User: The target is an (S)-ureidoglycine aminohydrolase cupin domain-containing protein from Roseobacteraceae: MTAAAGQGAFCPQTDIPNPETPMSLLVPLDPSPDFAPKEATAAPERLLEGAPSFKTWELDTALAEAAKWGKIRTGIWEATAGKTISIKGETFEFCHILSGRCEISEDGGETHVFGAGDSFVMKPGFTGSRNTLETVKKIFVIAS

The starting design is a 63-residue minibinder: NEEEEKKEIFEEIREILAELAQIAYHSKDPELRKEAKEEALEYREILEELVKDDPELQFQMNQ

Backbone model:
Amino acid sequence: MTAAAGQGAFCPQTDIPNPETPMSLLVPLDPSPDFAPKEATAAPERLLEGAPSFKTWELDTALAEAAKWGKIRTGIWEATAGKTISIKGETFEFCHILSGRCEISEDGGETHVFGAGDSFVMKPGFTGSRNTLETVKKIFVIAS
Amino acid sequence: NEEEEKKEIFEEIREILAELAQIAYHSKDPELRKEAKEEALEYREILEELVKDDPELQFQMNQ
Repeated sequence: MTAAAGQGAFCPQTDIPNPETPMSLLVPLDPSPDFAPKEATAAPERLLEGAPSFKTWELDTALAEAAKWGKIRTGIWEATAGKTISIKGETFEFCHILSGRCEISEDGGETHVFGAGDSFVMKPGFTGSRNTLETVKKIFVIAS
Repeated sequence: NEEEEKKEIFEEIREILAELAQIAYHSKDPELRKEAKEEALEYREILEELVKDDPELQFQMNQ
């Protein structure tokens, strides 16, 4: 079998890239990002137990800053075992757990356990705690 | 200088907040827990105003 001869097919050019503006408006989220995360440890005023460390991969901060209905942040977050205070203030957060296991407790309310495949929302005004039992990796979407 | 003073105040307020967090989440007295949480909100507001134009300190306090 010989290599296929080059077939000249006419493909009209439908888009001319603007060199000052990205052309892609579809941004895939890779749960194993190939760029360096922002690394942190728990703020001392939020730390309740253990010594968790965090890694944050922001997917597209340019889109988040330009949204006309508010700021939307999307990314991947990873946290090692430990317990911290969770305060949302005026933010809304959607989470989907990719791996690991944690407990989310609401002040004056219930505790829920989440693991791989689970999703949850923390609404503005939420206060409580997150107890990471096994290193958690999650997809987050934050609106503020 | 003013930047060193701001960082010192930032750390002092964080120490107060850390002590309040221990009371708010570990005290066996529910009234003390409630009072500590209310007081922590006041200190956190002061901290947020202190760092409102400082993205690095904002990042640190939100971890």

Where do they meet?

Model: The site covers the target's short P44 to R46 helix and nearby strands and loops. From binder helix 1, R14 forms a salt bridge with target E45, while Y25 lies against target L48 and I85. Helix 2 pairs K37 with target D107, and helix 3 sets F59 against target K38 and A40. All structures and outcomes here are computed, not measured.

User: What does mutating the binder with N62->D + Q63->V do?

Model: Predicted affinity is much lower. At the end of helix 3, position 62 trades a faint contact with target R46 for one with R73. The terminal valine keeps target F54 but loses A40, perhaps because it is shorter than glutamine, though either mutation could be responsible.

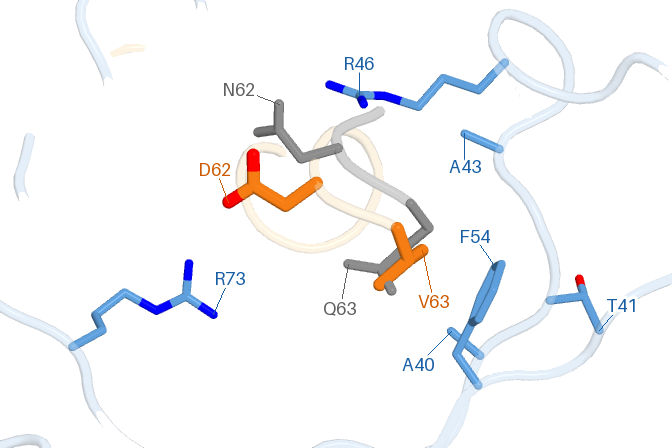
Q63->V + N62->D near target A40, R46, F54 and R73, with old side chains gray, new ones orange and target residues blue. Each close-up shows one of several predicted models, with close polar atoms joined by dashes; the description keeps to bonds found in a majority of the models.

User: And Q63->E alone?

Model: It lowers predicted affinity. The binder's tail keeps target F54 and gains a salt bridge to R130 and a backbone hydrogen bond to W77, but leaves target A40. The new polar contacts apparently do not compensate, so the start remains the incumbent, the best design so far.

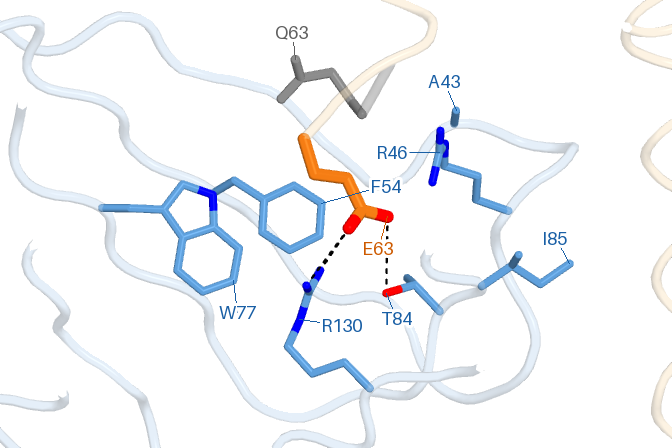
Q63->E with target F54, W77 and R130.

User: How does M61->A fare?

Model: Predicted affinity is lower. This helix 3 residue keeps its backbone hydrogen bond to target R46, which needs no particular side chain. Elsewhere, binder K37 loses its salt bridge to target D107, so the cost may be indirect.

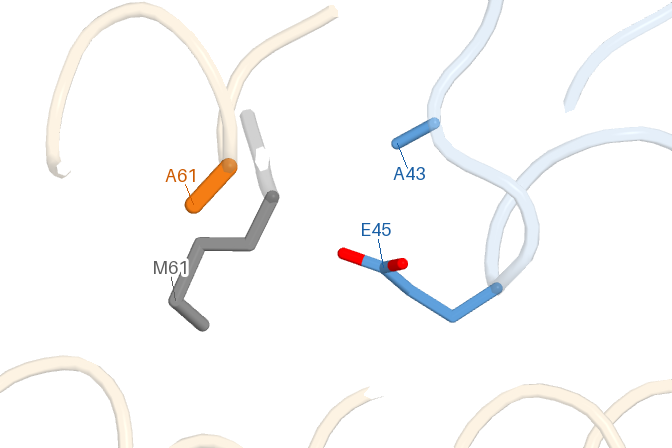
M61->A beside target A43 and E45.

User: What about R14->H + Q22->Y?

Model: This variant has much lower predicted affinity, and it cannot be placed reliably on the target. In the incumbent's helix 1, R14 rests against target P44 and pairs with E45, while Q22 hydrogen-bonds to the target's L47 backbone. A short, mostly neutral histidine and a bulky tyrosine plausibly suit neither role.

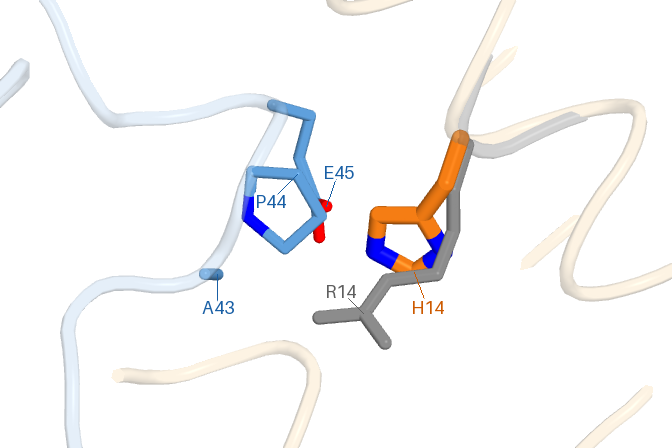
R14->H near target P44 and E45, with the variant laid onto the earlier pose.

User: And R14->L + Y25->K + F59->E?

Model: Predicted affinity is far lower, with no dependable binding mode. Leucine cannot form a salt bridge with target E45, and charges replace the rings that covered target L48 and I85 on one side and K38 and A40 on the other. The individual costs cannot be separated.

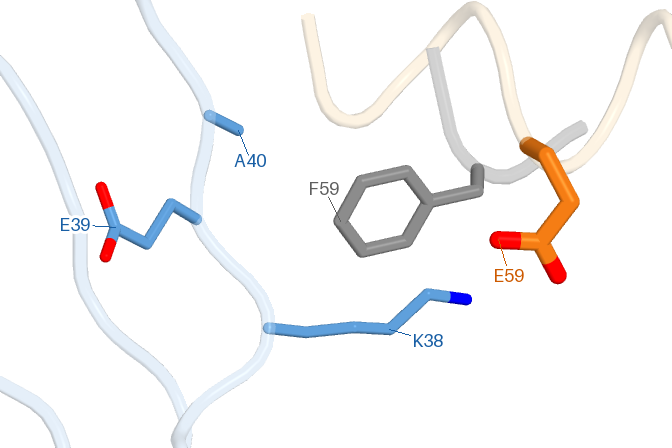
F59->E near target K38, E39 and A40, with the variant laid onto the earlier pose.

User: What happens with M61->D?

Model: The result is lower predicted affinity. A salt bridge to target R46 replaces the backbone hydrogen bond, and the binder shifts. Its H26 meets target E49, its F59 slides from target K38 and A40 to A43 and E45, and its Q63 also leaves target A40. The charge pair seems not to repay that rearrangement.

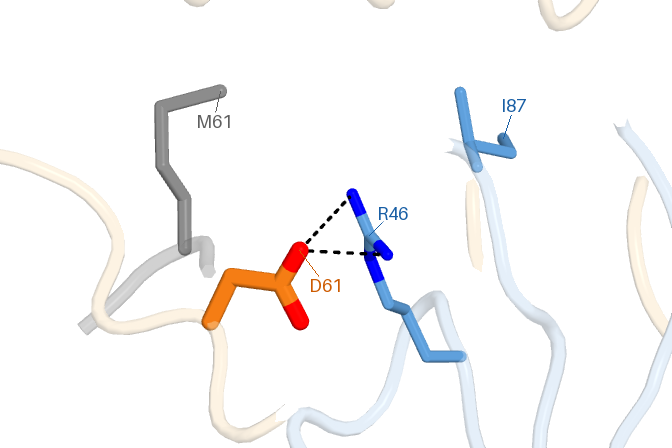
M61->D with target R46 and I87, the old binder laid onto the new pose.

User: What about F59->W?

Model: Predicted affinity is higher, and this variant becomes the incumbent. Tryptophan sits against target K38 and A40, just as phenylalanine does. Its larger ring probably covers more of the lysine's hydrocarbon stem and the alanine's methyl group.

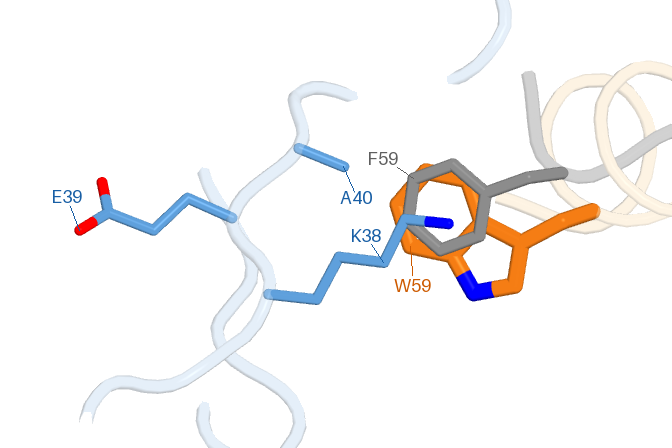
F59->W beside target K38, E39 and A40.

User: On that background, what does Y25->I + W59->Y + N62->D do?

Model: It makes predicted affinity much lower. Binder I25 keeps target L48 but loses I85, and D62 holds target R46 through a backbone hydrogen bond in place of asparagine's bond. Binder H26 loses its hydrogen bond to the target's L48 backbone, and binder E56 its salt bridge to target K38. There are gains, including Y59 reaching target E39 and T56, but added contacts need not mean a better interface.

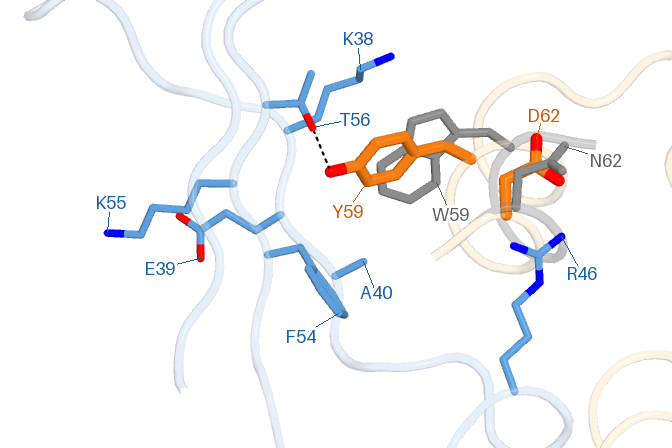
W59->Y + N62->D with target K38, A40, R46 and T56.

User: And R14->G + N62->S?

Model: Predicted affinity is far lower, and the variant's placement is uncertain. Glycine removes the side chain that meets target P44 and E45 and may loosen helix 1. Serine may also be too short to keep the hydrogen bond to target R46.

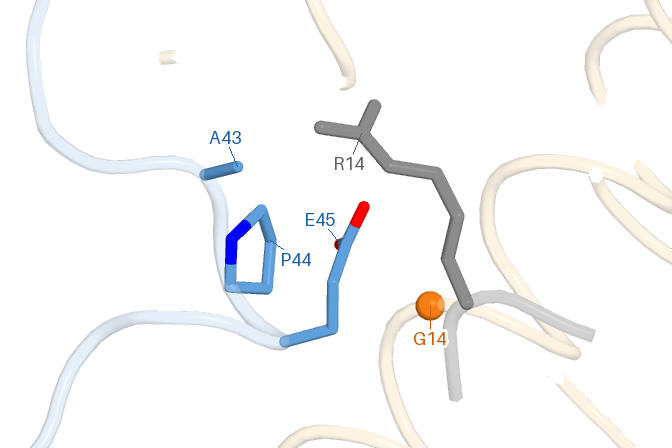
R14->G beside target A43, P44 and E45.

User: How about N62->G + Q63->Y?

Model: Much lower predicted affinity follows. Glycine gives up the hydrogen bond to target R46. Tyrosine keeps target F54 and bonds backbone to backbone with A43, but leaves target A40. The salt bridge from binder E56 to target K38 also disappears.

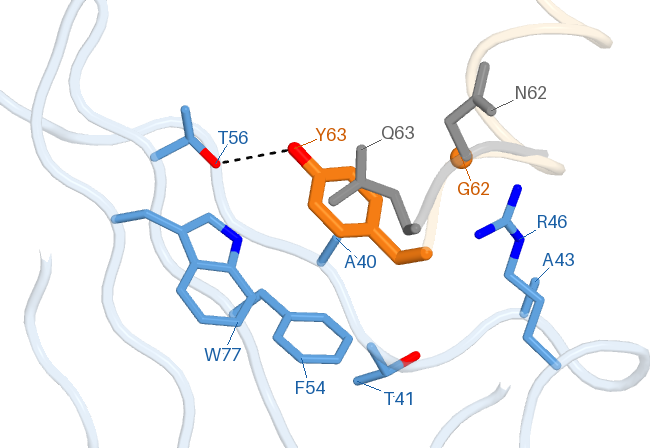
Q63->Y + N62->G with target A40, A43, R46 and F54.

User: What does R44->E + M61->E + Q63->Y give?

Model: Predicted affinity is much lower. On helix 2, E44 turns a like-charge encounter with target R46 into a salt bridge and touches I87, but E61 loses its hold on that arginine and Y63 moves to target W77. The whole binder shifts, taking W59 off target K38 and R14 off target P44. Those losses may outweigh the improved charge match.

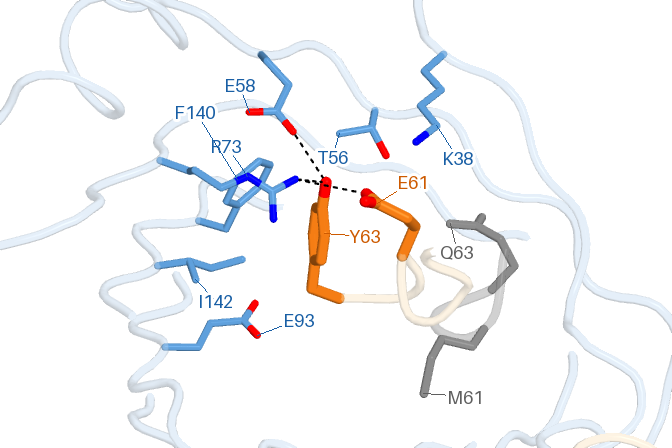
Q63->Y + M61->E near target K38, T56 and R73, the old binder laid onto the new pose.

User: And Q22->Y + Y25->N + M61->W?

Model: Here predicted affinity is far lower, and no trustworthy pose emerges. The mutations remove the amide that bonds to target L47 and the ring covering target L48 and I85, while adding bulk near target R46. Any of these could contribute.

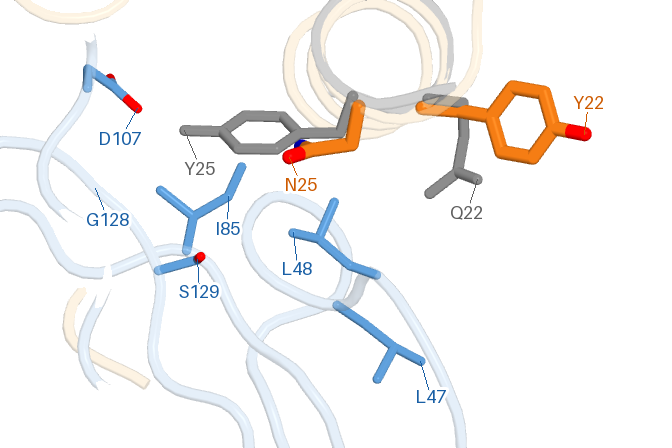
Y25->N + Q22->Y near target L47, L48 and I85, with the variant laid onto the earlier pose.

User: What about E8->K + M61->A + N62->R?

Model: Predicted affinity is lower. Position 8, on helix 1, has no lasting target contact either way, and A61 keeps the backbone bond to target R46. Binder R62 only grazes that arginine where asparagine hydrogen-bonds to it, possibly reflecting charge repulsion. M61->A is also unfavorable alone in the starting design.

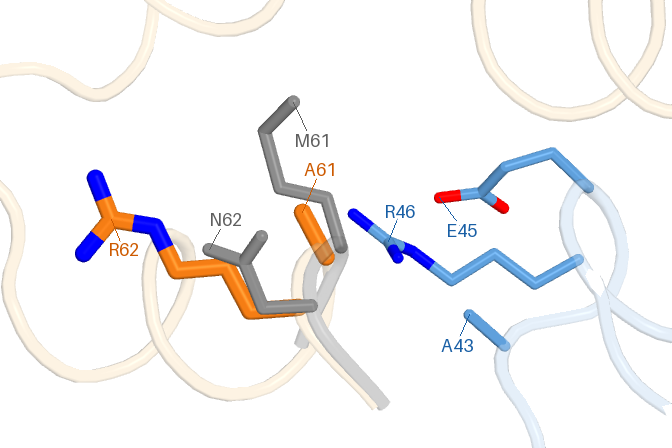
M61->A + N62->R with target A43, E45 and R46.

User: How does Y25->F + Q63->T fare?

Model: Its predicted affinity is much lower, and its position on the target is unresolved. Phenylalanine retains a ring for target L48 and I85 but lacks the hydroxyl, while threonine shortens the side chain beside target A40 and F54. The contacts do not explain so large a drop.

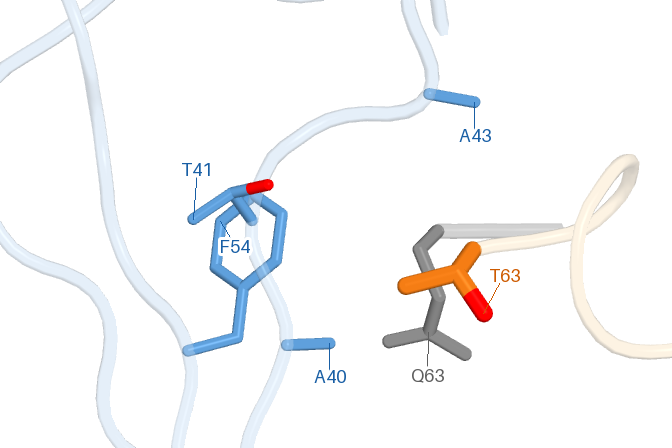
Q63->T near target A40, T41, A43 and F54.

User: What about the binder's A40->Y + L41->F?

Model: Predicted affinity is higher, making this the new incumbent. Neither original helix 2 residue engages the target consistently. Now Y40 lies against target E45, I85 and I87 and hydrogen-bonds to the E45 backbone, while F41 meets target I87 and T127. The rings appear to reach a largely nonpolar surface, together outweighing the lost bonds from binder M61 and N62 to target R46.

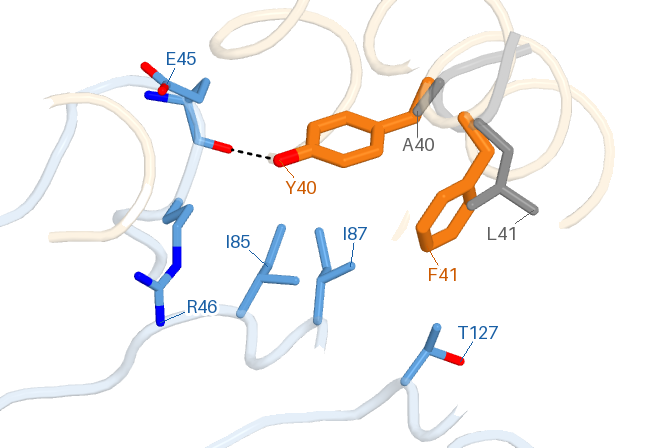
A40->Y + L41->F with target E45, I85, I87 and T127.

User: From there, what does K6->Y + A18->R + R44->F do?

Model: It gives higher predicted affinity, and all three mutations carry forward. On helix 1, Y6 stays out of the interface like the lysine before it, while R18 rests against target P44, which alanine only brushes. Binder F44 keeps arginine's contact with target I87, and binder M61 and N62 regain their bonds to target R46. Removing a positive charge near R46 may help, but no variant isolates that mutation.

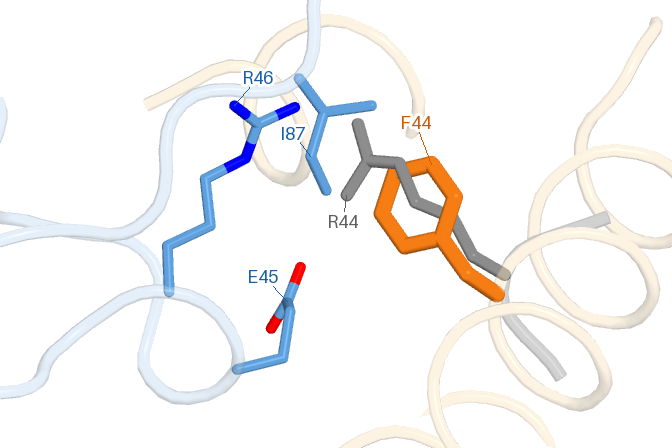
R44->F beside target E45, R46 and I87.

User: And R14->Q + Y25->L + N62->Q?

Model: Predicted affinity is far lower. Binder Q14 offers target E45 a hydrogen bond instead of a salt bridge. L25 keeps target L48 but loses I85 and the hydrogen bond to D107, and Q62 merely skims target R46 and R73. Binder Q22 and H26 also lose their bonds to the target backbone, suggesting that helix 1 sits less snugly.

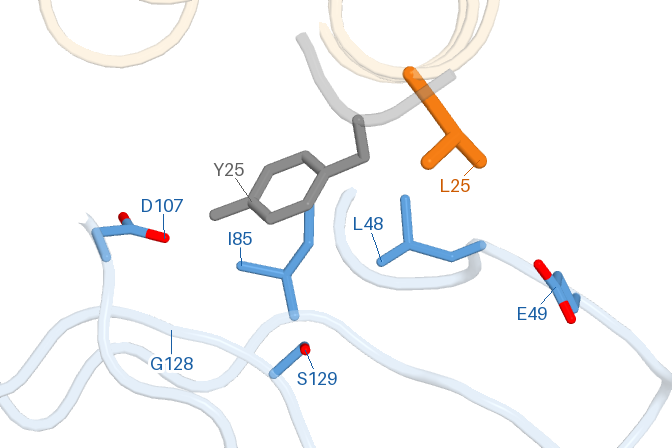
Y25->L with target L48, I85 and D107.

User: What happens with Q22->N + F41->L?

Model: Predicted affinity comes out lower. Binder L41 still meets target I87 and T127, but N22, one methylene shorter than glutamine, no longer reaches the target's L47 backbone. Although binder F44 gains target R46, R14 leaves target P44, and Y25 and H26 lose their hydrogen bonds to target D107 and L48. Side-chain reach may matter at either mutated position.

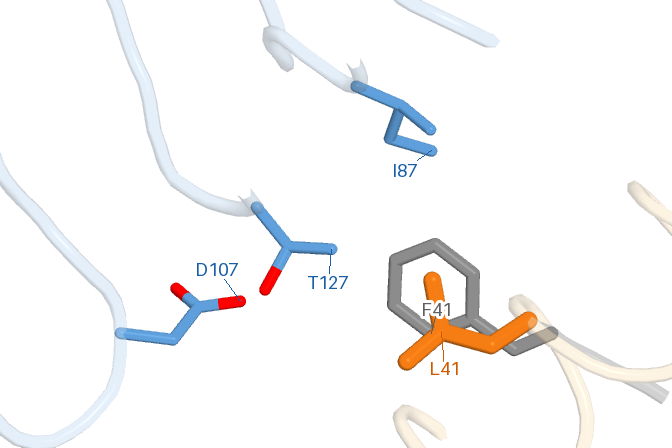
F41->L near target I87, D107 and T127.

User: Which design is best overall?

Model: The incumbent, carrying K6->Y + A18->R + A40->Y + L41->F + R44->F + F59->W, has much higher predicted affinity than the start and a confidently modelled interface. Its sequence is: NEEEEYKEIFEEIREILRELAQIAYHSKDPELRKEAKEEYFEYFEILEELVKDDPELQWQMNQ

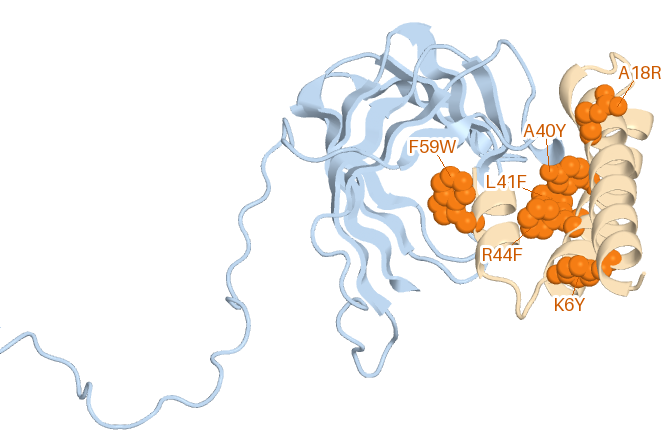
The whole final complex, with the target pale blue, the binder pale orange and side chains that differ from the start as orange spheres.

User: What does this target want from a binder?

Model: The predictions favor aromatic side chains on its nonpolar surfaces: binder Y40, F41 and F44 around target I87, W59 against target K38 and A40, and Y25 across target L48 and I85 with its hydroxyl toward D107. They also favor polar residues with enough reach: R14 for target E45, R18 against target P44, K37 for target D107, and Q22 and H26 for the target backbone at L47 and L48. At the binder's end, they favor keeping M61 and N62 beside target R46, and Q63 against target A40 and F54.

They disfavor shortening or neutralizing the helix 1 anchors, placing acidic residues at binder positions 61 to 63, and gaining a salt bridge at the expense of existing packing. Most of these preferences come from combined mutations, so the evidence is most direct at positions 59, 61 and 63.